# Nanobody substitutions against a lipoyl-binding domain protein

The target is a lipoyl-binding domain-containing protein from Cetobacterium.

Target sequence: MKKESFNIEDLIKILDKNKLTEINYEEPNFKITIKKPLEVASQKSVEKIMPKIEKEVKVNTKEILSNSIGRFFYKTSSGDDIISVGDQIKVGQDIGYITTIGVKNHVKATVSGEIEEICLENGGIADYGKVLLKVKSN

Starting nanobody, numbered sequentially along the chain: QVQLVESGGGLVQAGGSLRLSCAASGFTLSNEIVAWFRRAPGKEREFVAAINYRGGPTFYTDSVKGRFTISRDHAKNTVSLQMNSLRPEDTAVYYCATENTYTGKKYWGQGTRVTVSA

Structure prediction before any mutation:
């Protein structure tokens, strides 16, 4: 019965239903990662064609990683942004927080630079080590 | 009636081991982030360990890494904390806490006491 709740098809349904491109599942003696390729909607004719995004590591791009397990917030409870894409941040700056069962852990910038991407929705669940921000260093 | 009940606390000598258990009744832990916190006498509550509902990476406070292991048993609807190589500074009341990943509903247990003698 240990694997009764585990079914690759169920994980795929969760991935599709929640619009995820990757799902990781791990038990003490079993680990599986399912990745769904990004949509190939580049065949749609648009005046401005955007290339399919590969998460390339650019020269001068640094990452800020989750320091805990919980919900990551980069907006206040009133909905005001703590940070936004394009903001200039400094090492040590509070960029948001992760709550673990309601207990806040501040996330501080480990690099200085301009925020290029916020990699998680506000209130999204972050595992330890998940990339939260991509920062273009000065 | 919804409850979290911790068990497995007690008195142990330094270097020994204990296994704490957190059992949920009235709800399932399937969609819960589960964490252990502890409060030493005269101190504030501190985070010990957490496990995501999906069984992804676990996370531990630095002082317990390599000694404590959090795990979940979906069939028994429990989460356990295996505590090895215990030290006197691990003496505390240990609390299990949960948060539902869809609703944000949080539950706390009453705590179980762990005393580690030198």
């Amino acid at each position: 019965m240990k694997k009764e709740s585990f079914n690759i098809e169920d994980l795929i349904k969760i991935l599709d239903k929640n619009k995820l491109t990757e799902i990781n599942y791990e038990e003490p003696n079993f680990k599986i990662t399912i990745k769904k390729p990004l949509e190939v909607a580049s065949q749609k004719s648009v005046e401005k064609i955007m290339p399919k995004i590969e998460k390339e590591v650019k020269v001068n791009t640094k990452e800020i990683l989750s320091n805990s397990i919980g919900r990551f917030f980069y907006k206040t409870s009133s909905g005001d942004d703590i940070i936004s894409v394009g903001d200039q941040i400094k090492v040590g700056q509070d960029i948001g927080y992760i709550t673990t069962i309601g207990v806040k852990n501040h996330v501080k910038a480990t690099v200085s630079g301009e925020i290029e991407e916020i990699c998680l929705e506000n209130g999204g669940i972050a595992d330890y080590g998940k990339v939260l921000l991509k920062v273009k260093s000065n | 009636q919804v409850q979290l009940v911790e068990s497995g606390g007690g008195l142990v000598q330094a270097g020994g081991s204990l296994r704490l258990s957190c059992a949920a009744s009235g709800f399932t832990l399937s969609n819960e982030i589960v964490a252990w916190f502890r409060r030493a006498p005269g101190k504030e509550r501190e985070f010990v360990a957490a496990i995501n509902y999906r069984g992804g990476p676990t996370f531990y406070t630095d002082s317990v890494k390599g000694r404590f292991t959090i795990s979940r048993d979906h069939a028994k609807n429990t989460v356990s904390l295996q505590m090895n190589s215990l030290r006197p500074e691990d003496t505390a009341v240990y609390y299990c806490a949960t948060e539902n990943t869809y609703t944000g509903k949080k539950y706390w247990g009453q705590g179980t006491r762990v005393t580690v003698s030198a």

Every structure and binding effect described here is computed, not measured.

## CDR2 and CDR3

Can you tell whether N52A+R54G tends to improve or spoil binding? It is predicted to spoil it. In the parent's CDR2, Asn52 hydrogen-bonds to target Asp127, which binder Arg54 just grazes. The mutant has no reliably modelled pose. Removing a hydrogen-bond donor and a positive charge beside a carboxylate could explain the loss, though neither substitution is tested alone.

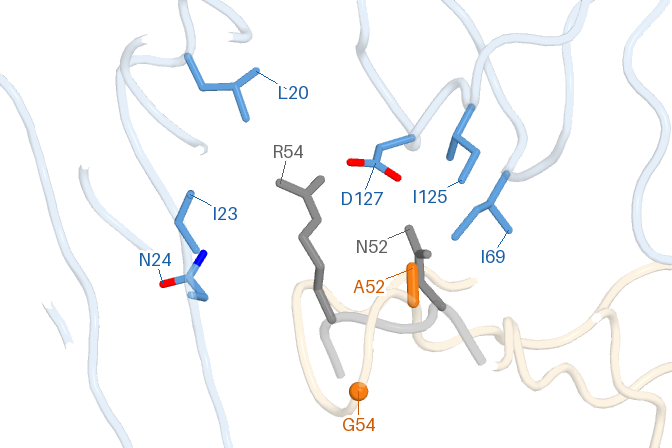
N52A+R54G, with old side chains in gray, new ones in orange, and target residues including Ile69, Ile125 and Asp127 in blue. Each close-up shows one of several predicted models, with close polar atoms joined by dashes; the text follows the consensus of the predictions, so the two can differ.

Will the target be bound less tightly after N100Q? Yes, the prediction is a looser hold. Asn100 in CDR3 only brushes target Arg71, and glutamine offers the same amide one carbon farther out. The mutant cannot be placed with confidence, and so faint an original contact explains little.

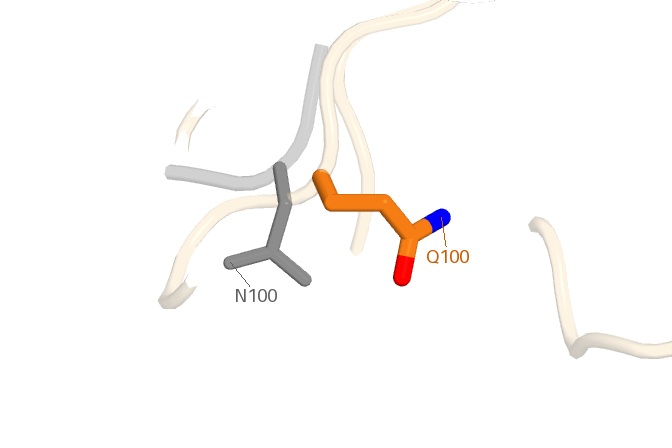
N100Q, with no target residue near enough to be drawn.

What's the verdict on A97L? Unfavourable, with weaker predicted binding. Ala97, at the base of CDR3, rests against target Ile101. Leucine may be too bulky for that space, although the mutant's pose is too uncertain to show it.

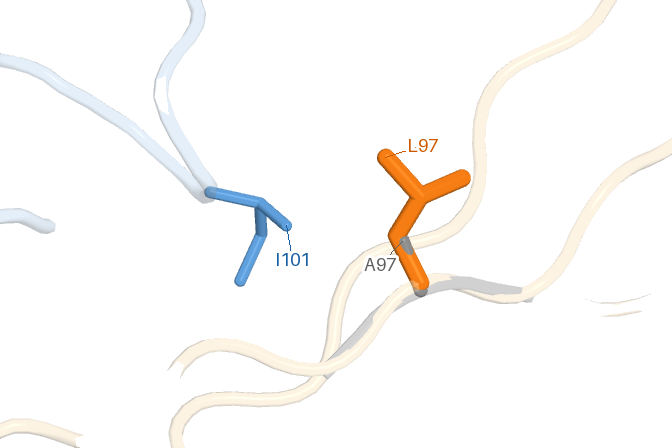
A97L laid onto the parent's pose, beside target Ile101.

True or false: K106T strengthens binding? False; computed binding gets weaker. Lys106 in CDR3 lies against target Ile101 and Gly102. No dependable pose emerges for the mutant, but a short, branched threonine probably cannot match the reach of lysine. The starting design remains the parent.

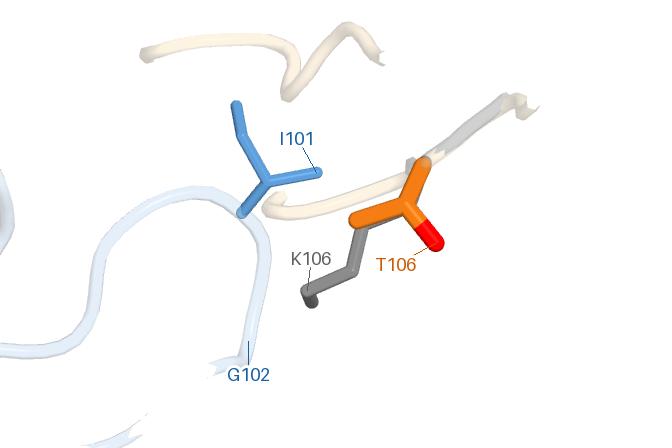
K106T laid onto the parent's pose, beside target Ile101 and Gly102.

## CDR1 and CDR2

Relative to the parent, is F27I+P57S a tighter or a looser binder? Tighter, by prediction, and it becomes the new parent. Position 27 in CDR1 makes no lasting target contact with either side chain. In CDR2, Pro57 only skims target Ile69 and Asp127, whereas Ser57 hydrogen-bonds to Asp127. A hydroxyl suits that carboxylate and may explain the gain, but the two substitutions arrive together, so neither can take the credit.

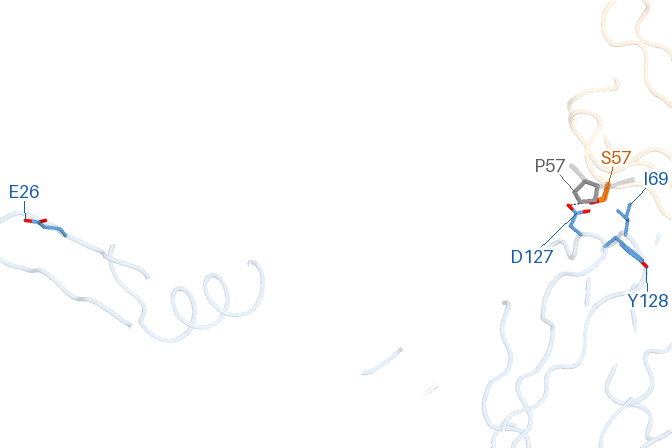
P57S with target Glu26, Ile69, Asp127 and Tyr128.

Would G55T compromise the binder's hold? Unlikely; the modelled hold tightens greatly, and this substitution is carried forward too. Gly55 in CDR2 has no stable contact, while Thr55 hydrogen-bonds to target Asp127. Binder Ser57 now rests against that aspartate instead of bonding to it. Packing is lost between binder Ile33 and target Ile101, and between binder Asn52 and target Ile69. The new hydroxyl seems to outweigh those losses, and replacing a flexible glycine may also steady the loop.

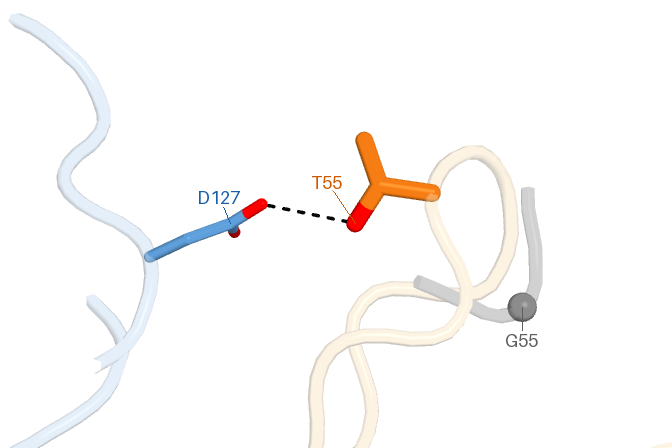
G55T beside target Asp127, with the old binder laid onto the new pose.

Would you expect V34K to improve or spoil binding? The prediction is that it spoils it. Val34 in CDR1 scarcely reaches target Ile101, and Lys34 has no consistent contact, although neighbouring Ile33 regains its packing on Ile101. These shifts hardly explain the result. This position usually faces a nanobody's core, where a charge could disturb the fold.

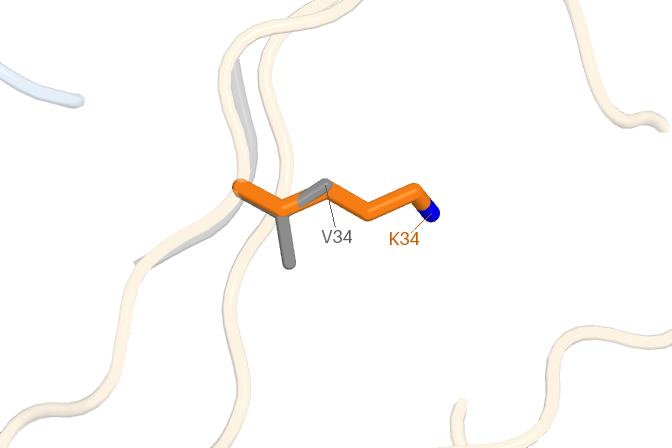
V34K, with the old binder laid onto the new pose and no target residue near enough to be drawn.

## The loops facing target Arg71, Asp127 and Tyr128

Is the target held less tightly after E99V? Yes, far less tightly in the prediction. Glu99 in CDR3 forms a salt bridge with target Arg71, hydrogen-bonds to the backbone of target Ile101 and packs against that residue. Valine keeps only the packing. Binder Ala35 also loses touch with Ile101, and a hydrogen bond that the parent's Ser57 makes to the backbone of target Tyr128 disappears. The missing carboxylate is the likeliest cause.

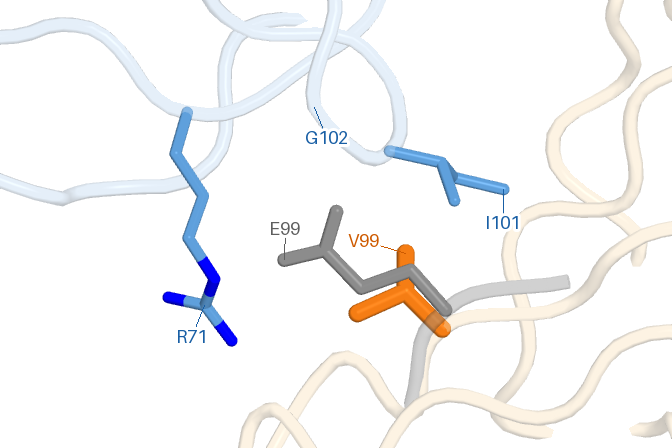
E99V with target Arg71, Ile101 and Gly102.

How should we judge T55I+S57N? Unfavourably, since predicted binding weakens. In CDR2, Ile55 packs against target Asp127 but cannot hydrogen-bond as threonine does. Asn57 preserves serine's contact with Asp127 and its bond to the backbone of target Tyr128, and adds packing on that tyrosine. The lost hydroxyl at binder position 55 is a reasonable suspect, though this pair does not isolate it.

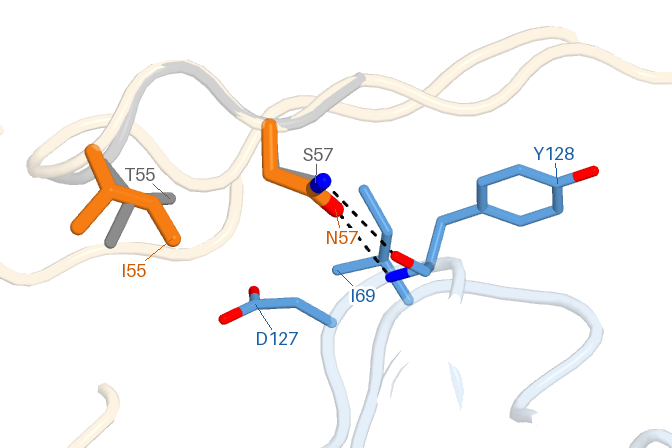
T55I+S57N with target Ile69, Asp127 and Tyr128, the old binder laid onto the new pose.

Is it true that T58A+N100F strengthens binding? No, modelled binding gets weaker. Thr58 in CDR2 grazes target Ile69 and Tyr128, and alanine grazes only the latter. In this parent, Asn100 of CDR3 makes a backbone hydrogen bond to target Arg71, which Phe100 merely brushes. Target Ile101 gains binder Ile33 but loses Ala35 and Ala97, and binder Ser57 loses its bond to Tyr128. Such scattered changes suggest a shift in seating, which either substitution could cause.

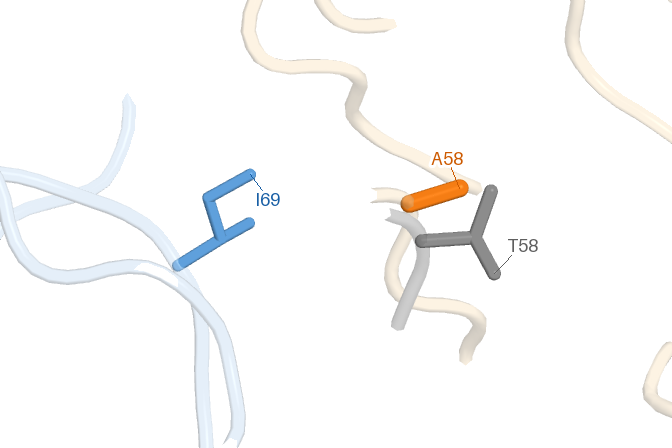
T58A beside target Ile69.

Does S57Y make a tighter or a looser binder than the parent? A looser one, as computed. Tyr57 in CDR2 still lies against target Asp127, but serine's hydrogen bond to the backbone of target Tyr128 is gone. Tyrosine also has a hydroxyl, but its ring presumably holds it too far out to serve.

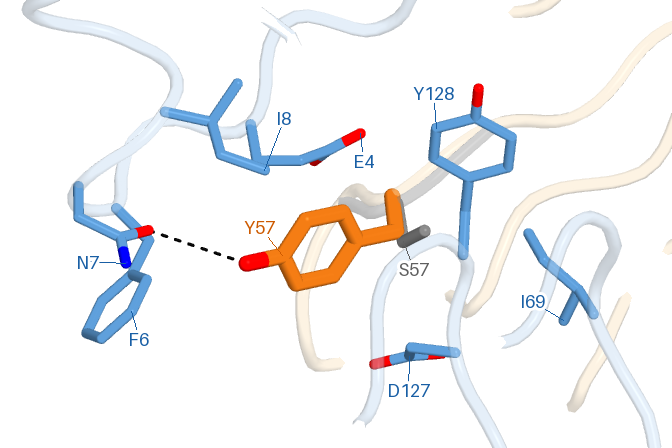
S57Y with target residues including Ile69, Asp127 and Tyr128, the old binder laid onto the new pose.

Is F59N likely to compromise the hold on the target? No, the hold is expected to tighten, and this mutant becomes the parent. Phe59 in CDR2 covers target Asn67, Ser68, Ile69 and Tyr128, and asparagine keeps all but Asn67. Meanwhile, target Ile101 gains packing from binder Ile33 and loses it from Glu99. An amide may suit this partly polar patch, but the contacts do not clearly explain the gain.

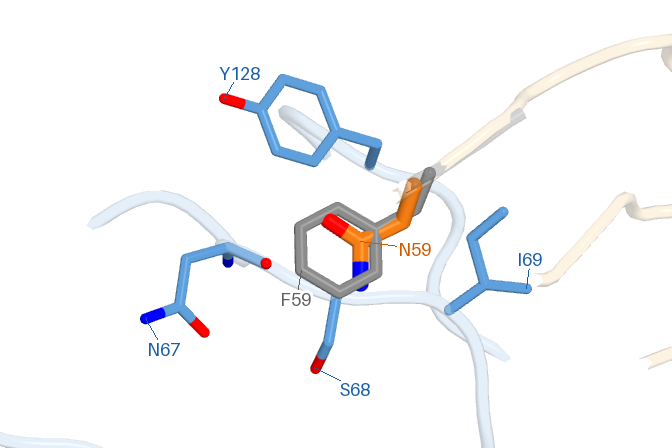
F59N with target Asn67, Ser68, Ile69 and Tyr128.

Can you say whether E99W improves or spoils binding? It is predicted to spoil it severely. The parent's Glu99 pairs with target Arg71, and with tryptophan there no trustworthy pose is found. Small valine and large tryptophan both fare far worse than glutamate, which points to the lost charge more than to size.

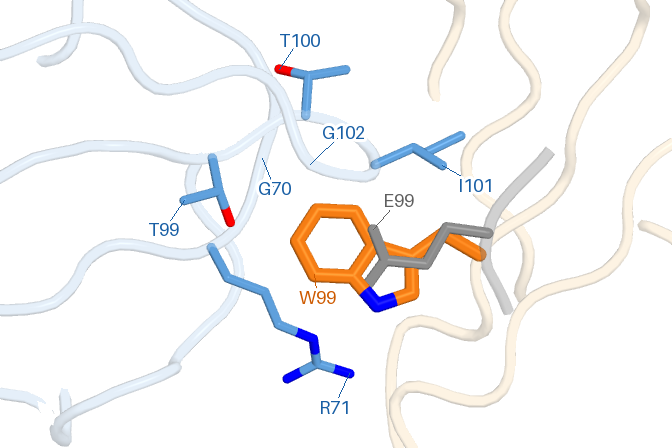
E99W with target residues including Arg71, Thr100 and Ile101.

Will T55Y leave the target less tightly bound? Yes, computed binding falls. Thr55 in CDR2 both packs against and hydrogen-bonds to target Asp127, whereas tyrosine makes only glancing contact. Binder Ser57 picks up a bond to Asp127 but gives up its packing there and its bond to the backbone of target Tyr128. Here too, a hydroxyl seems most useful on a short side chain.

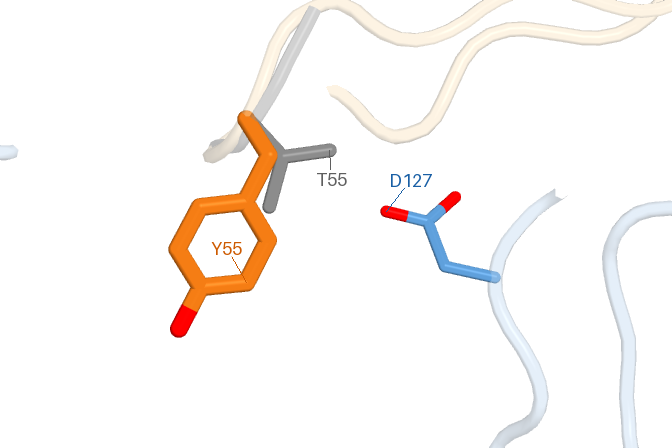
T55Y beside target Asp127, with the old binder laid onto the new pose.

What's the verdict on N59W? Neutral: predicted binding is about the same, so the parent keeps Asn59. Tryptophan retains the contacts with target Ser68, Ile69 and Tyr128, reaches target Asn67 and Thr100, and hydrogen-bonds to the Asn67 backbone. Binder Glu99 also regains packing on target Ile101. The broader contact brings no clear benefit, so contacts alone cannot rank the side chains at this position.

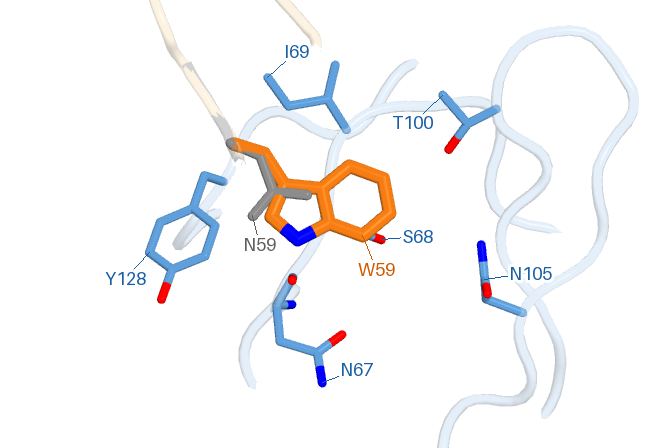
N59W with target residues including Asn67, Ile69, Thr100 and Tyr128, the old binder laid onto the new pose.

## The whole interface

The best design of the series carries F27I+G55T+P57S+F59N. Its interface is modelled with confidence, and it is predicted to bind far better than the start.

Its sequence: QVQLVESGGGLVQAGGSLRLSCAASGITLSNEIVAWFRRAPGKEREFVAAINYRTGSTNYTDSVKGRFTISRDHAKNTVSLQMNSLRPEDTAVYYCATENTYTGKKYWGQGTRVTVSA

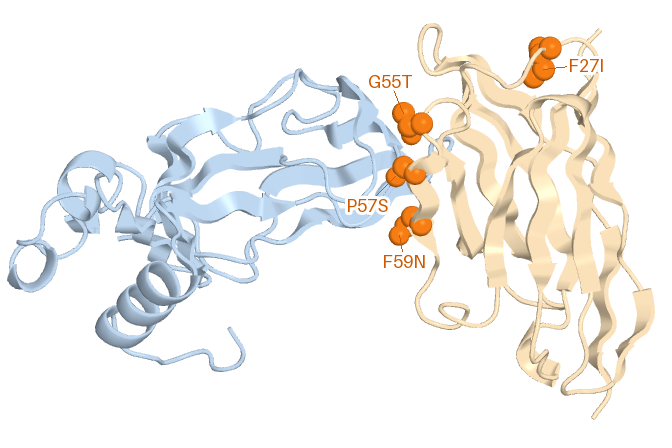
The final complex, with the target in pale blue, the binder in pale orange and the side chains that differ from the start as orange spheres.

So what does this target want from a binder? Around target Asp127 and Tyr128, the predictions favour short polar side chains in CDR2. Binder Asn52 and Thr55 hydrogen-bond to the aspartate, while Ser57 bonds to the tyrosine's backbone. Tyrosine is disfavoured at both 55 and 57. At binder position 59, asparagine does better than phenylalanine and tryptophan about matches asparagine, so no simple size rule applies.

At target Arg71, the predictions strongly favour an acidic partner, binder Glu99, over valine or tryptophan. Binder Asn100 and Thr101 add backbone hydrogen bonds to the same arginine, and even glutamine is a poorer choice at 100.

Around target Ile101, they favour keeping the largely nonpolar cradle formed by binder Ile33, Ala35, Phe37, Ala97, Trp108 and the long side chain of Lys106. That means avoiding a bulky leucine at 97, a short threonine at 106 and a charged lysine at nearby 34.